Q: The target is the Beta-Ig-H3/fasciclin protein of Truepera radiovictrix, and the site mixes oily side chains with charged and polar ones. How does a 77-residue minibinder cover the first kind while accommodating the rest?

The target sequence is: MVGVEPTEPAFGTFSSALADEELADVRELLMQEGPYTVFVPGNAAFDAYFEARGITKEAFLASDEMPEIIRAHIALGKYNADTLLGNDTLTAENLNGDTLTISREGDDFYVNGVPVDGPVVEGTGNVKNGALHFLLGVIEP

The starting binder is: SSNHYISGATFMFSFILVLLATARGAKAAIAEGERAIERAPEERRRGFRRALRAFKELRAKGMRALERLFLAILREL

Modelled complex:
Amino acid sequence: MVGVEPTEPAFGTFSSALADEELADVRELLMQEGPYTVFVPGNAAFDAYFEARGITKEAFLASDEMPEIIRAHIALGKYNADTLLGNDTLTAENLNGDTLTISREGDDFYVNGVPVDGPVVEGTGNVKNGALHFLLGVIEP
Amino acid sequence: SSNHYISGATFMFSFILVLLATARGAKAAIAEGERAIERAPEERRRGFRRALRAFKELRAKGMRALERLFLAILREL
């Protein structure tokens, strides 16, 4: 569901940002090391973030802040459904060295207050060398 | 069975290939995939080469087919 539109690629903004040459080290890290958890904001989440800040997608993608924002969305460790559902609150470290607080209200999860898209159920975000979750907002440093 | 953790790394490798192909085109994705293979530990290289070959074969059937497969995988997660 996240970021799927007839005329746009899934994760269009996140993909454009992570594909940038300034994040080549991050792509290499994701492929060669692990485990990591990737929190992917959907296109609507990014659009709301751009509107709130009065910037365009293009300005964001070219900005000095873009690499730090993307790194903030990648956590060390595997935070899949089993881990999330077994705890009321967790902390994780992102690639900037900052703490992400993962909290829960029932089946709804939040990362630094940003809601995770959809309820976390068995199988959510489970990839073998990490986890992948979708967000309804952008994590800010 | 000893290669299960390599399967997980292969998933991230494939994810990055599709991401790059979508954002920068297939040529950029293939070039980065080849560099990643060269840098990978020996135990990961066979899996990465297999994934790159599969990417090239699926991409030859059209970017739409590759994108649909990847989105289907993500929806299962």

A: It begins with its first helix against the site, including target L30, M31 and L132, while its other helices add further contacts. Every structure and outcome here is a computer prediction, not an experimental measurement. Each variant is compared with the parent, meaning the best design so far.

Q: What do the binder mutations M12P and E76Q do?

A: Predicted binding is reduced, so the parent stays. In helix 1, proline keeps methionine's contacts with target L30 and N129, but the pose shifts and binder R44 loses its packing and a hydrogen bond with target Q32. Binder Q76 only grazes the target. Proline may strain the helix, though the mutations aren't separated.

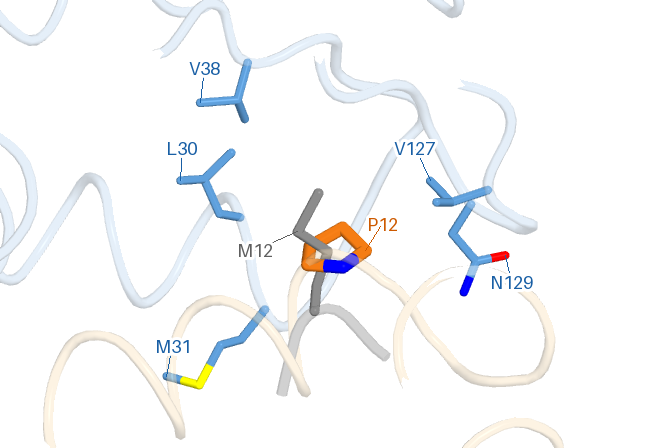
M12P, with the old side chain gray, the new one orange, and target residues including L30, M31 and N129 blue. In every panel, a dashed line is a polar contact in that particular model; the text goes by what most predictions agree on, which may be fewer bonds.

Q: What about F15W with L19F?

A: The predicted effect is strongly negative. In the parent, these helix 1 residues meet target L132 and target S15, L18 and A19, respectively. The variant finds no reliable placement, perhaps because one or both larger side chains don't fit.

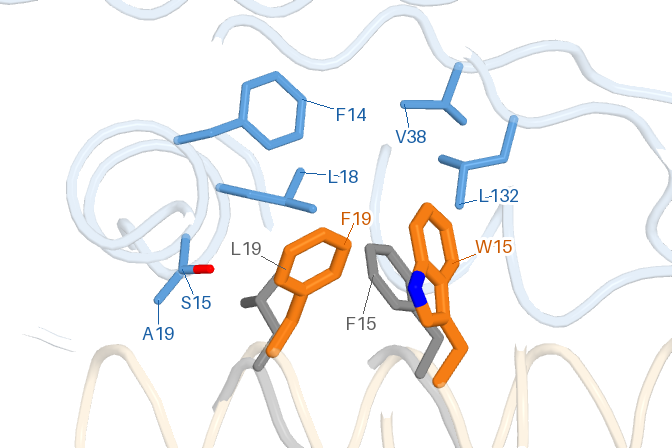
F15W and L19F with target F14, S15, L18, A19 and L132.

Q: And F13W alone?

A: It is predicted to diminish binding sharply. Binder F13 rests on target M31, and with tryptophan no dependable complex forms. Both are aromatic, so size or shape is the likely problem.

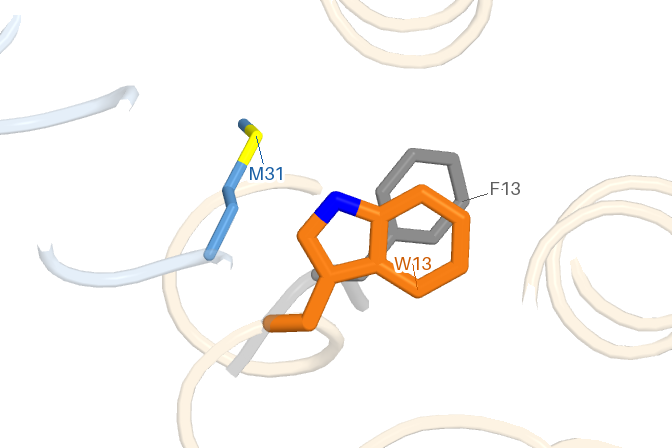
F13W beside target M31.

Q: How does A65S fare?

A: Predicted binding is improved, making this the parent. Neither side chain at this loop position touches the target consistently. The pose shifts, bringing binder L66 onto target P9 and taking binder L74 off target L132 and F134, but the contacts don't clearly explain the gain.

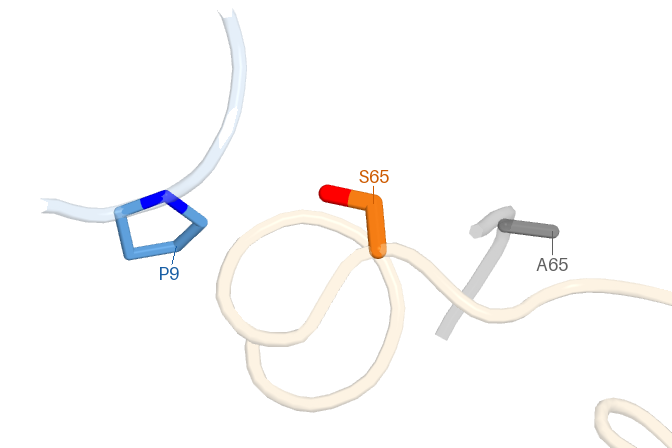
A65S near target P9, with the old binder superimposed on the new pose.

Q: What happens with E32K?

A: Predicted binding is greatly reduced. Binder E32, in helix 2, forms a salt bridge with target R27. Lysine reverses the charge, presumably turning attraction into repulsion, and the binder's placement becomes uncertain.

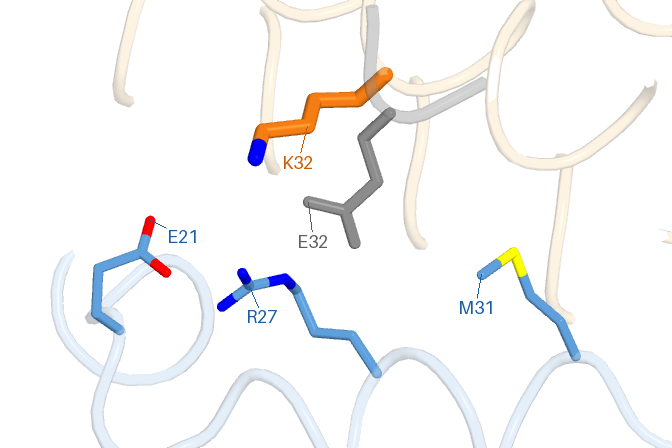
E32K with target E21, R27 and M31.

Q: And Y5R?

A: Predicted binding is essentially unchanged, and Y5 stays. This loop tyrosine lies against target K128, whereas arginine finds no lasting partner, so that contact seems dispensable.

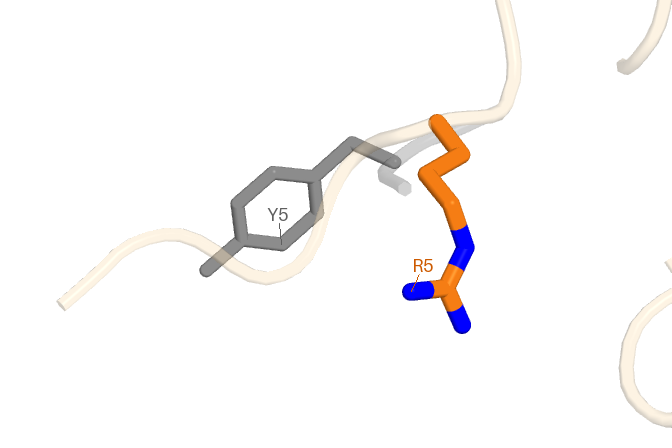
Y5R, with the old binder superimposed on the new pose.

Q: What does M12E do?

A: Its predicted effect is strongly negative. Binder M12 now sits against target L30 and V38, and the glutamate variant has no convincing pose. Burying a charge against those hydrocarbon side chains probably costs too much hydration.

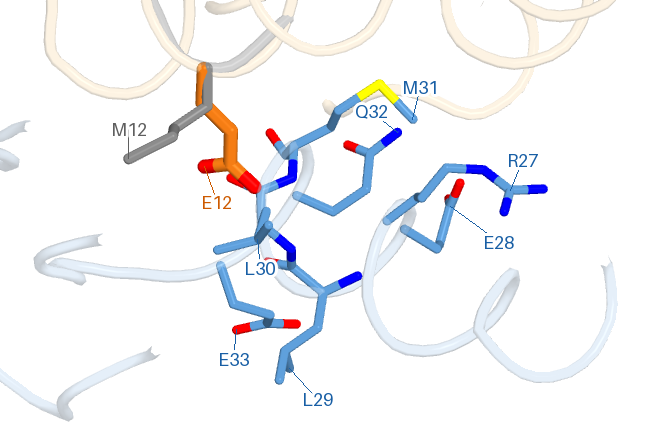
M12E overlaid on the parent's pose, with target residues including L30, M31 and E33.

Q: How about M12A with E67N?

A: The pair is predicted to diminish binding greatly. Alanine still touches target L30 but no longer reaches V38, while position 67, in binder helix 4, loses only a faint contact with target P9. The shortened side chain at 12 is the likelier cause, though it isn't isolated.

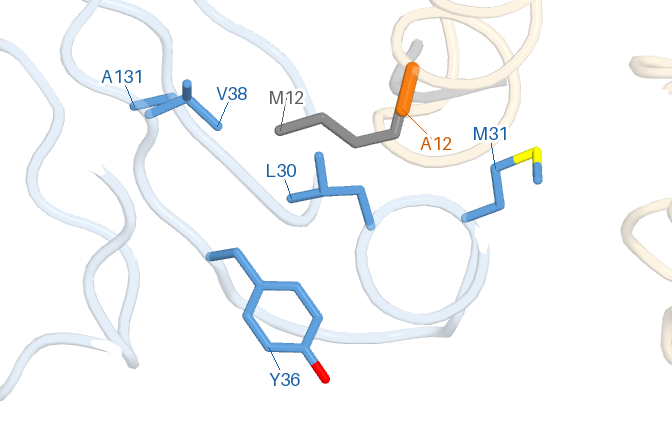
M12A with target L30, Y36 and V38.

Q: What comes of E32Q?

A: Predicted binding is much reduced. Glutamine has nearly glutamate's shape but no charge, and the salt bridge to target R27 disappears. Binder T22 gains target S15, while binder L19 loses target A19. Alongside E32K, this suggests that the negative charge itself matters.

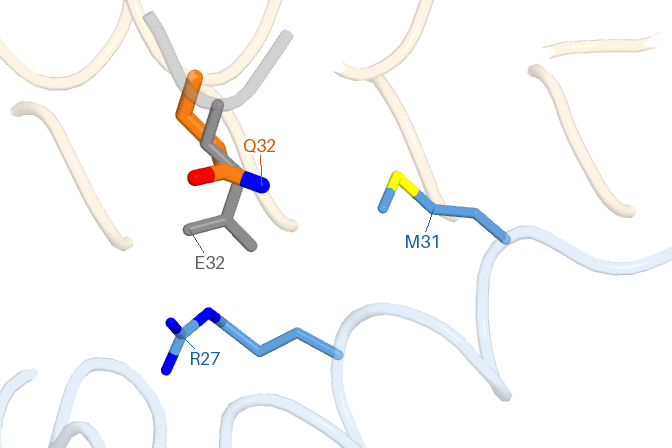
E32Q with target R27 and M31.

Q: And A9P together with E67Y?

A: They are predicted to boost binding, and both carry forward. Alanine only brushes target M31, whereas proline, early in helix 1, fits against target M31, Q32 and E33. Tyrosine trades glutamate's marginal contact for packing against the rings of target F11 and F134. The binder's own F11 also gains target A131. Either mutation, or both, could be responsible.

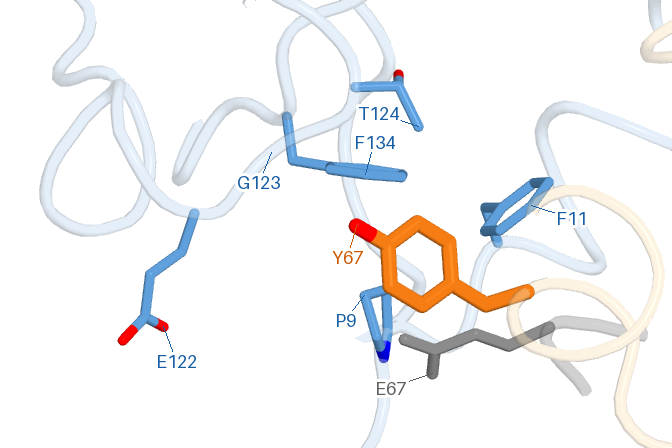
E67Y with target P9, F11 and F134.

Q: What about I6F?

A: The predicted effect is strongly negative. This loop residue skims target N129 as isoleucine, and target N126, V127 and K128 as phenylalanine. The ring gains no firm contact, and binder Y67 loses target F134, so the harm may be indirect.

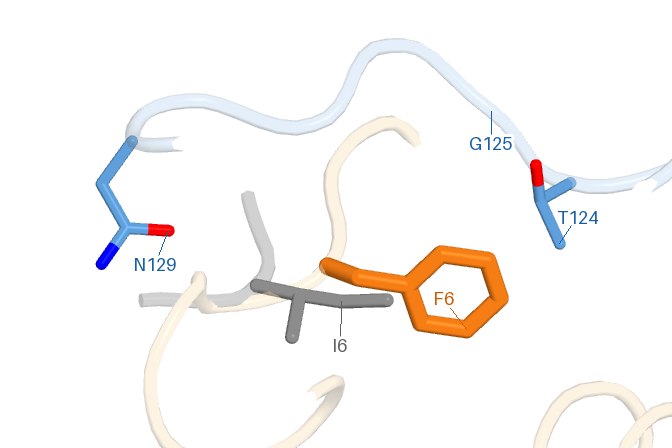
I6F near target T124, G125 and N129.

Q: How does P9L compare?

A: Predicted binding is reduced. Leucine meets target M31, Q32 and E33 just as proline does, so the contacts leave the difference unexplained.

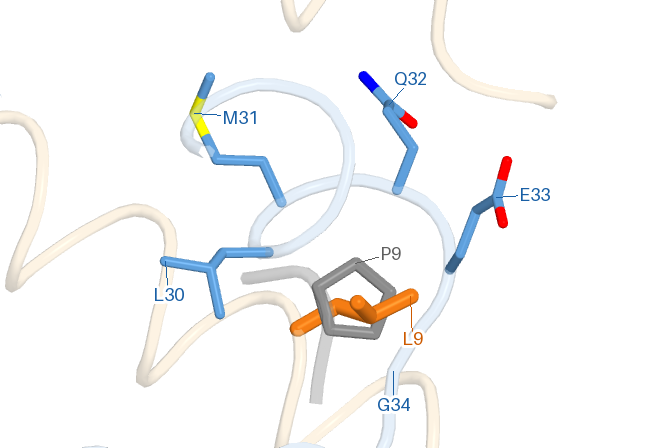
P9L with target M31, Q32 and E33.

Q: And L66P?

A: The predicted effect is positive, and this variant becomes the parent. Proline keeps leucine's contact with target F11, while binder Y67 gains packing against target E8 and binder R68 forms a salt bridge with it. Proline often suits the start of a helix, and here it may position its neighbors in helix 4.

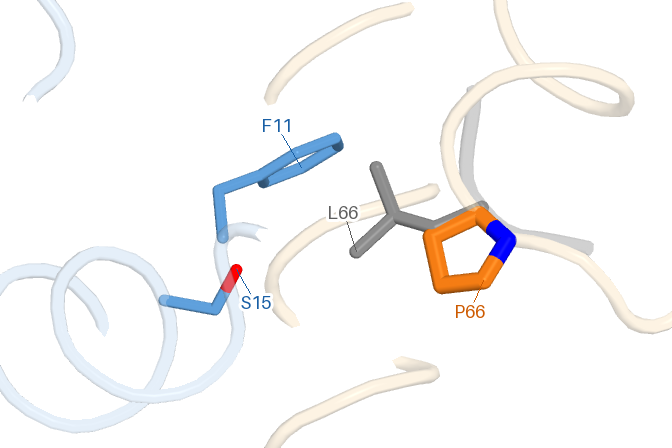
L66P with target F11 and S15.

Q: What do F15R and R68F do?

A: They are predicted to diminish binding severely. Binder F15 nestles against target F11, F14 and L132, of which arginine keeps only L132. R68F removes the salt bridge to target E8, and binder S65 loses its hydrogen bond there too. A charge among oily residues and a missing charge pair could both contribute.

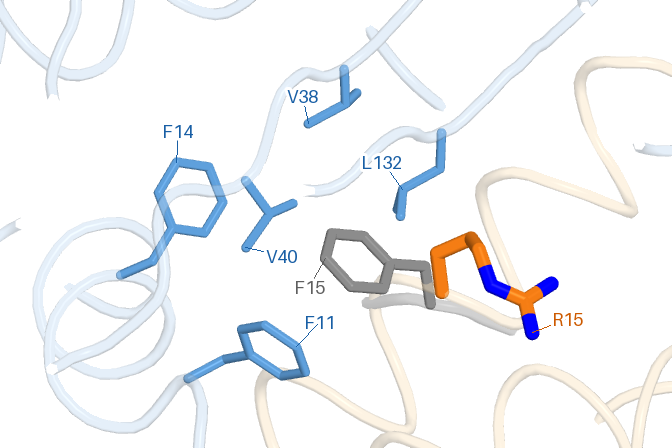
F15R with target F11, F14 and L132.

Q: How about P9K with R44T?

A: Predicted binding is about the same, so neither is kept. Lysine retains proline's contacts and adds a hydrogen bond to the backbone of target Q32. Threonine, in helix 3, gives up arginine's hydrogen bonds to target M31 and Q32, while binder F48 and A36 pick up contacts with those residues. Gains and losses may cancel.

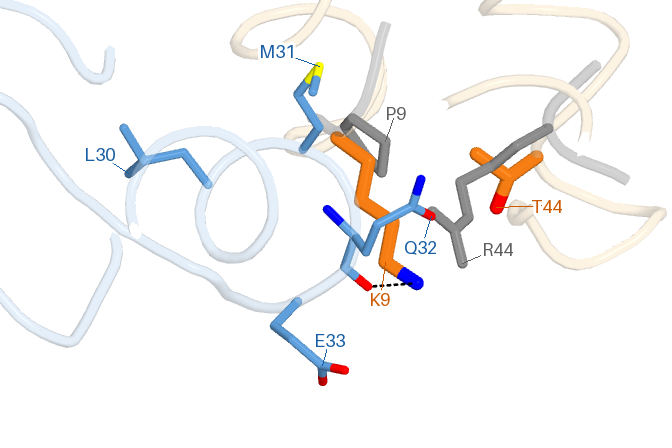
P9K and R44T with target M31, Q32 and E33.

Q: And M12I with F70I?

A: Predicted binding is sharply reduced. In this parent, methionine spans target L30, Y36 and V38, but isoleucine reaches only L30. Binder position 70, in helix 4, makes only glancing contact either way, and binder S65 and P66 lose target E8 and F11, respectively. Isoleucine's shorter, branched shape may be at fault, but F70I could share the blame.

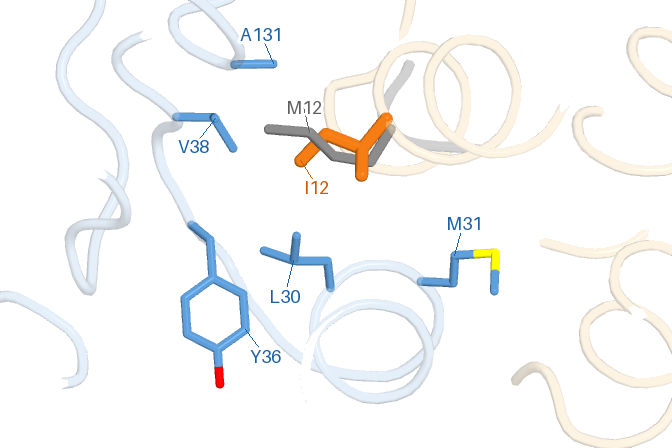
M12I with target L30, Y36 and V38.

Q: What happens with I16A and F70H?

A: The predicted effect is strongly negative, with no trustworthy pose. Binder I16, in helix 1, lies against target R27 and M31, and alanine probably leaves a gap. Binder F70 hardly reaches target L132, though a more polar histidine could also do harm.

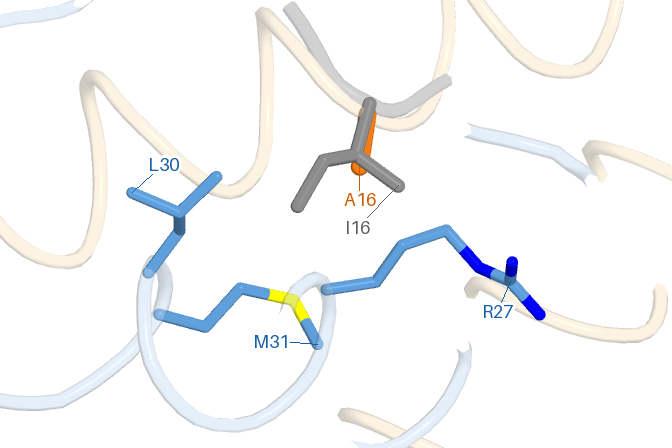
I16A overlaid on the parent's pose, with target R27, L30 and M31.

Q: What about G8H with R75Q?

A: Predicted binding is effectively unchanged, and the parent stays. Glycine, in helix 1, scarcely meets the target, while histidine lies against target P35 and Y36 and hydrogen bonds to the backbone of target L30 and Y36. Binder position 75 has no stable contact either way. Possibly offsetting the gains, binder E43 approaches the like-charged target E33, and binder F11 loses target A131.

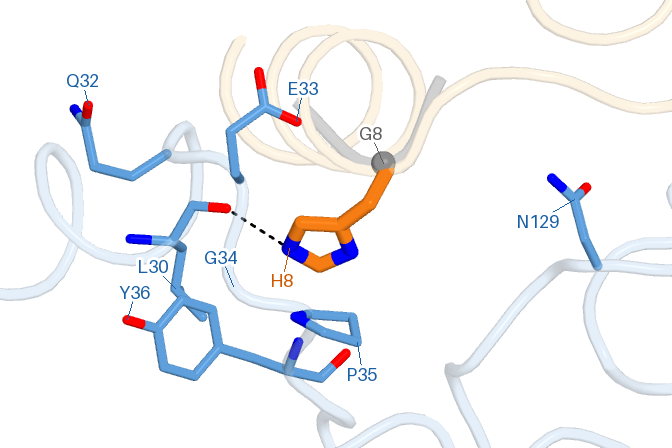
G8H with target L30, P35 and Y36.

Q: Which design comes out best overall?

A: The one carrying A9P, A65S, L66P and E67Y. Its predicted binding is greatly improved over the start, and its interface is modelled with confidence.

Its sequence is: SSNHYISGPTFMFSFILVLLATARGAKAAIAEGERAIERAPEERRRGFRRALRAFKELRAKGMRSPYRLFLAILREL

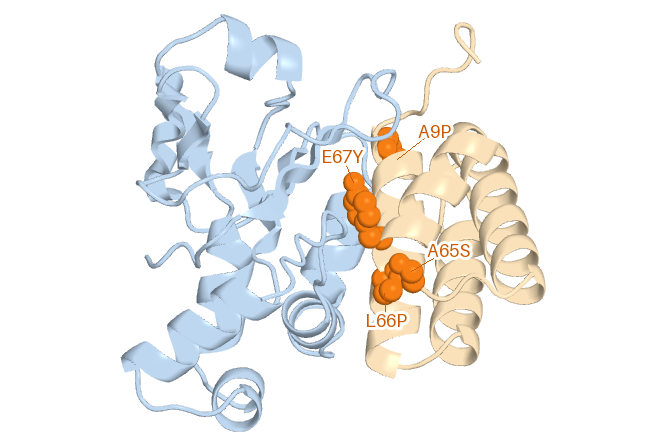
The final complex, with the target pale blue, the binder pale orange and the side chains that differ from the start as orange spheres.

Q: So what does this target want from a binder?

A: The predictions favor a closely fitted hydrophobic face on binder helix 1, built from F11, M12, F13, F15, I16, L19 and L20. Position 12 does best with a long, flexible, uncharged side chain reaching target V38. Variants that enlarge, shorten or charge the middle of this face fare poorly, though several carry a second mutation.

Around it, they favor a negative charge at binder 32 facing target R27, and proline over leucine at binder 9. At the start of helix 4, they favor binder P66 on target F11, an aromatic Y67 on target F134, and binder S65 and R68 as polar partners for target E8. They argue against phenylalanine at binder 6, and against assuming that extra contacts at the edge will improve predicted binding.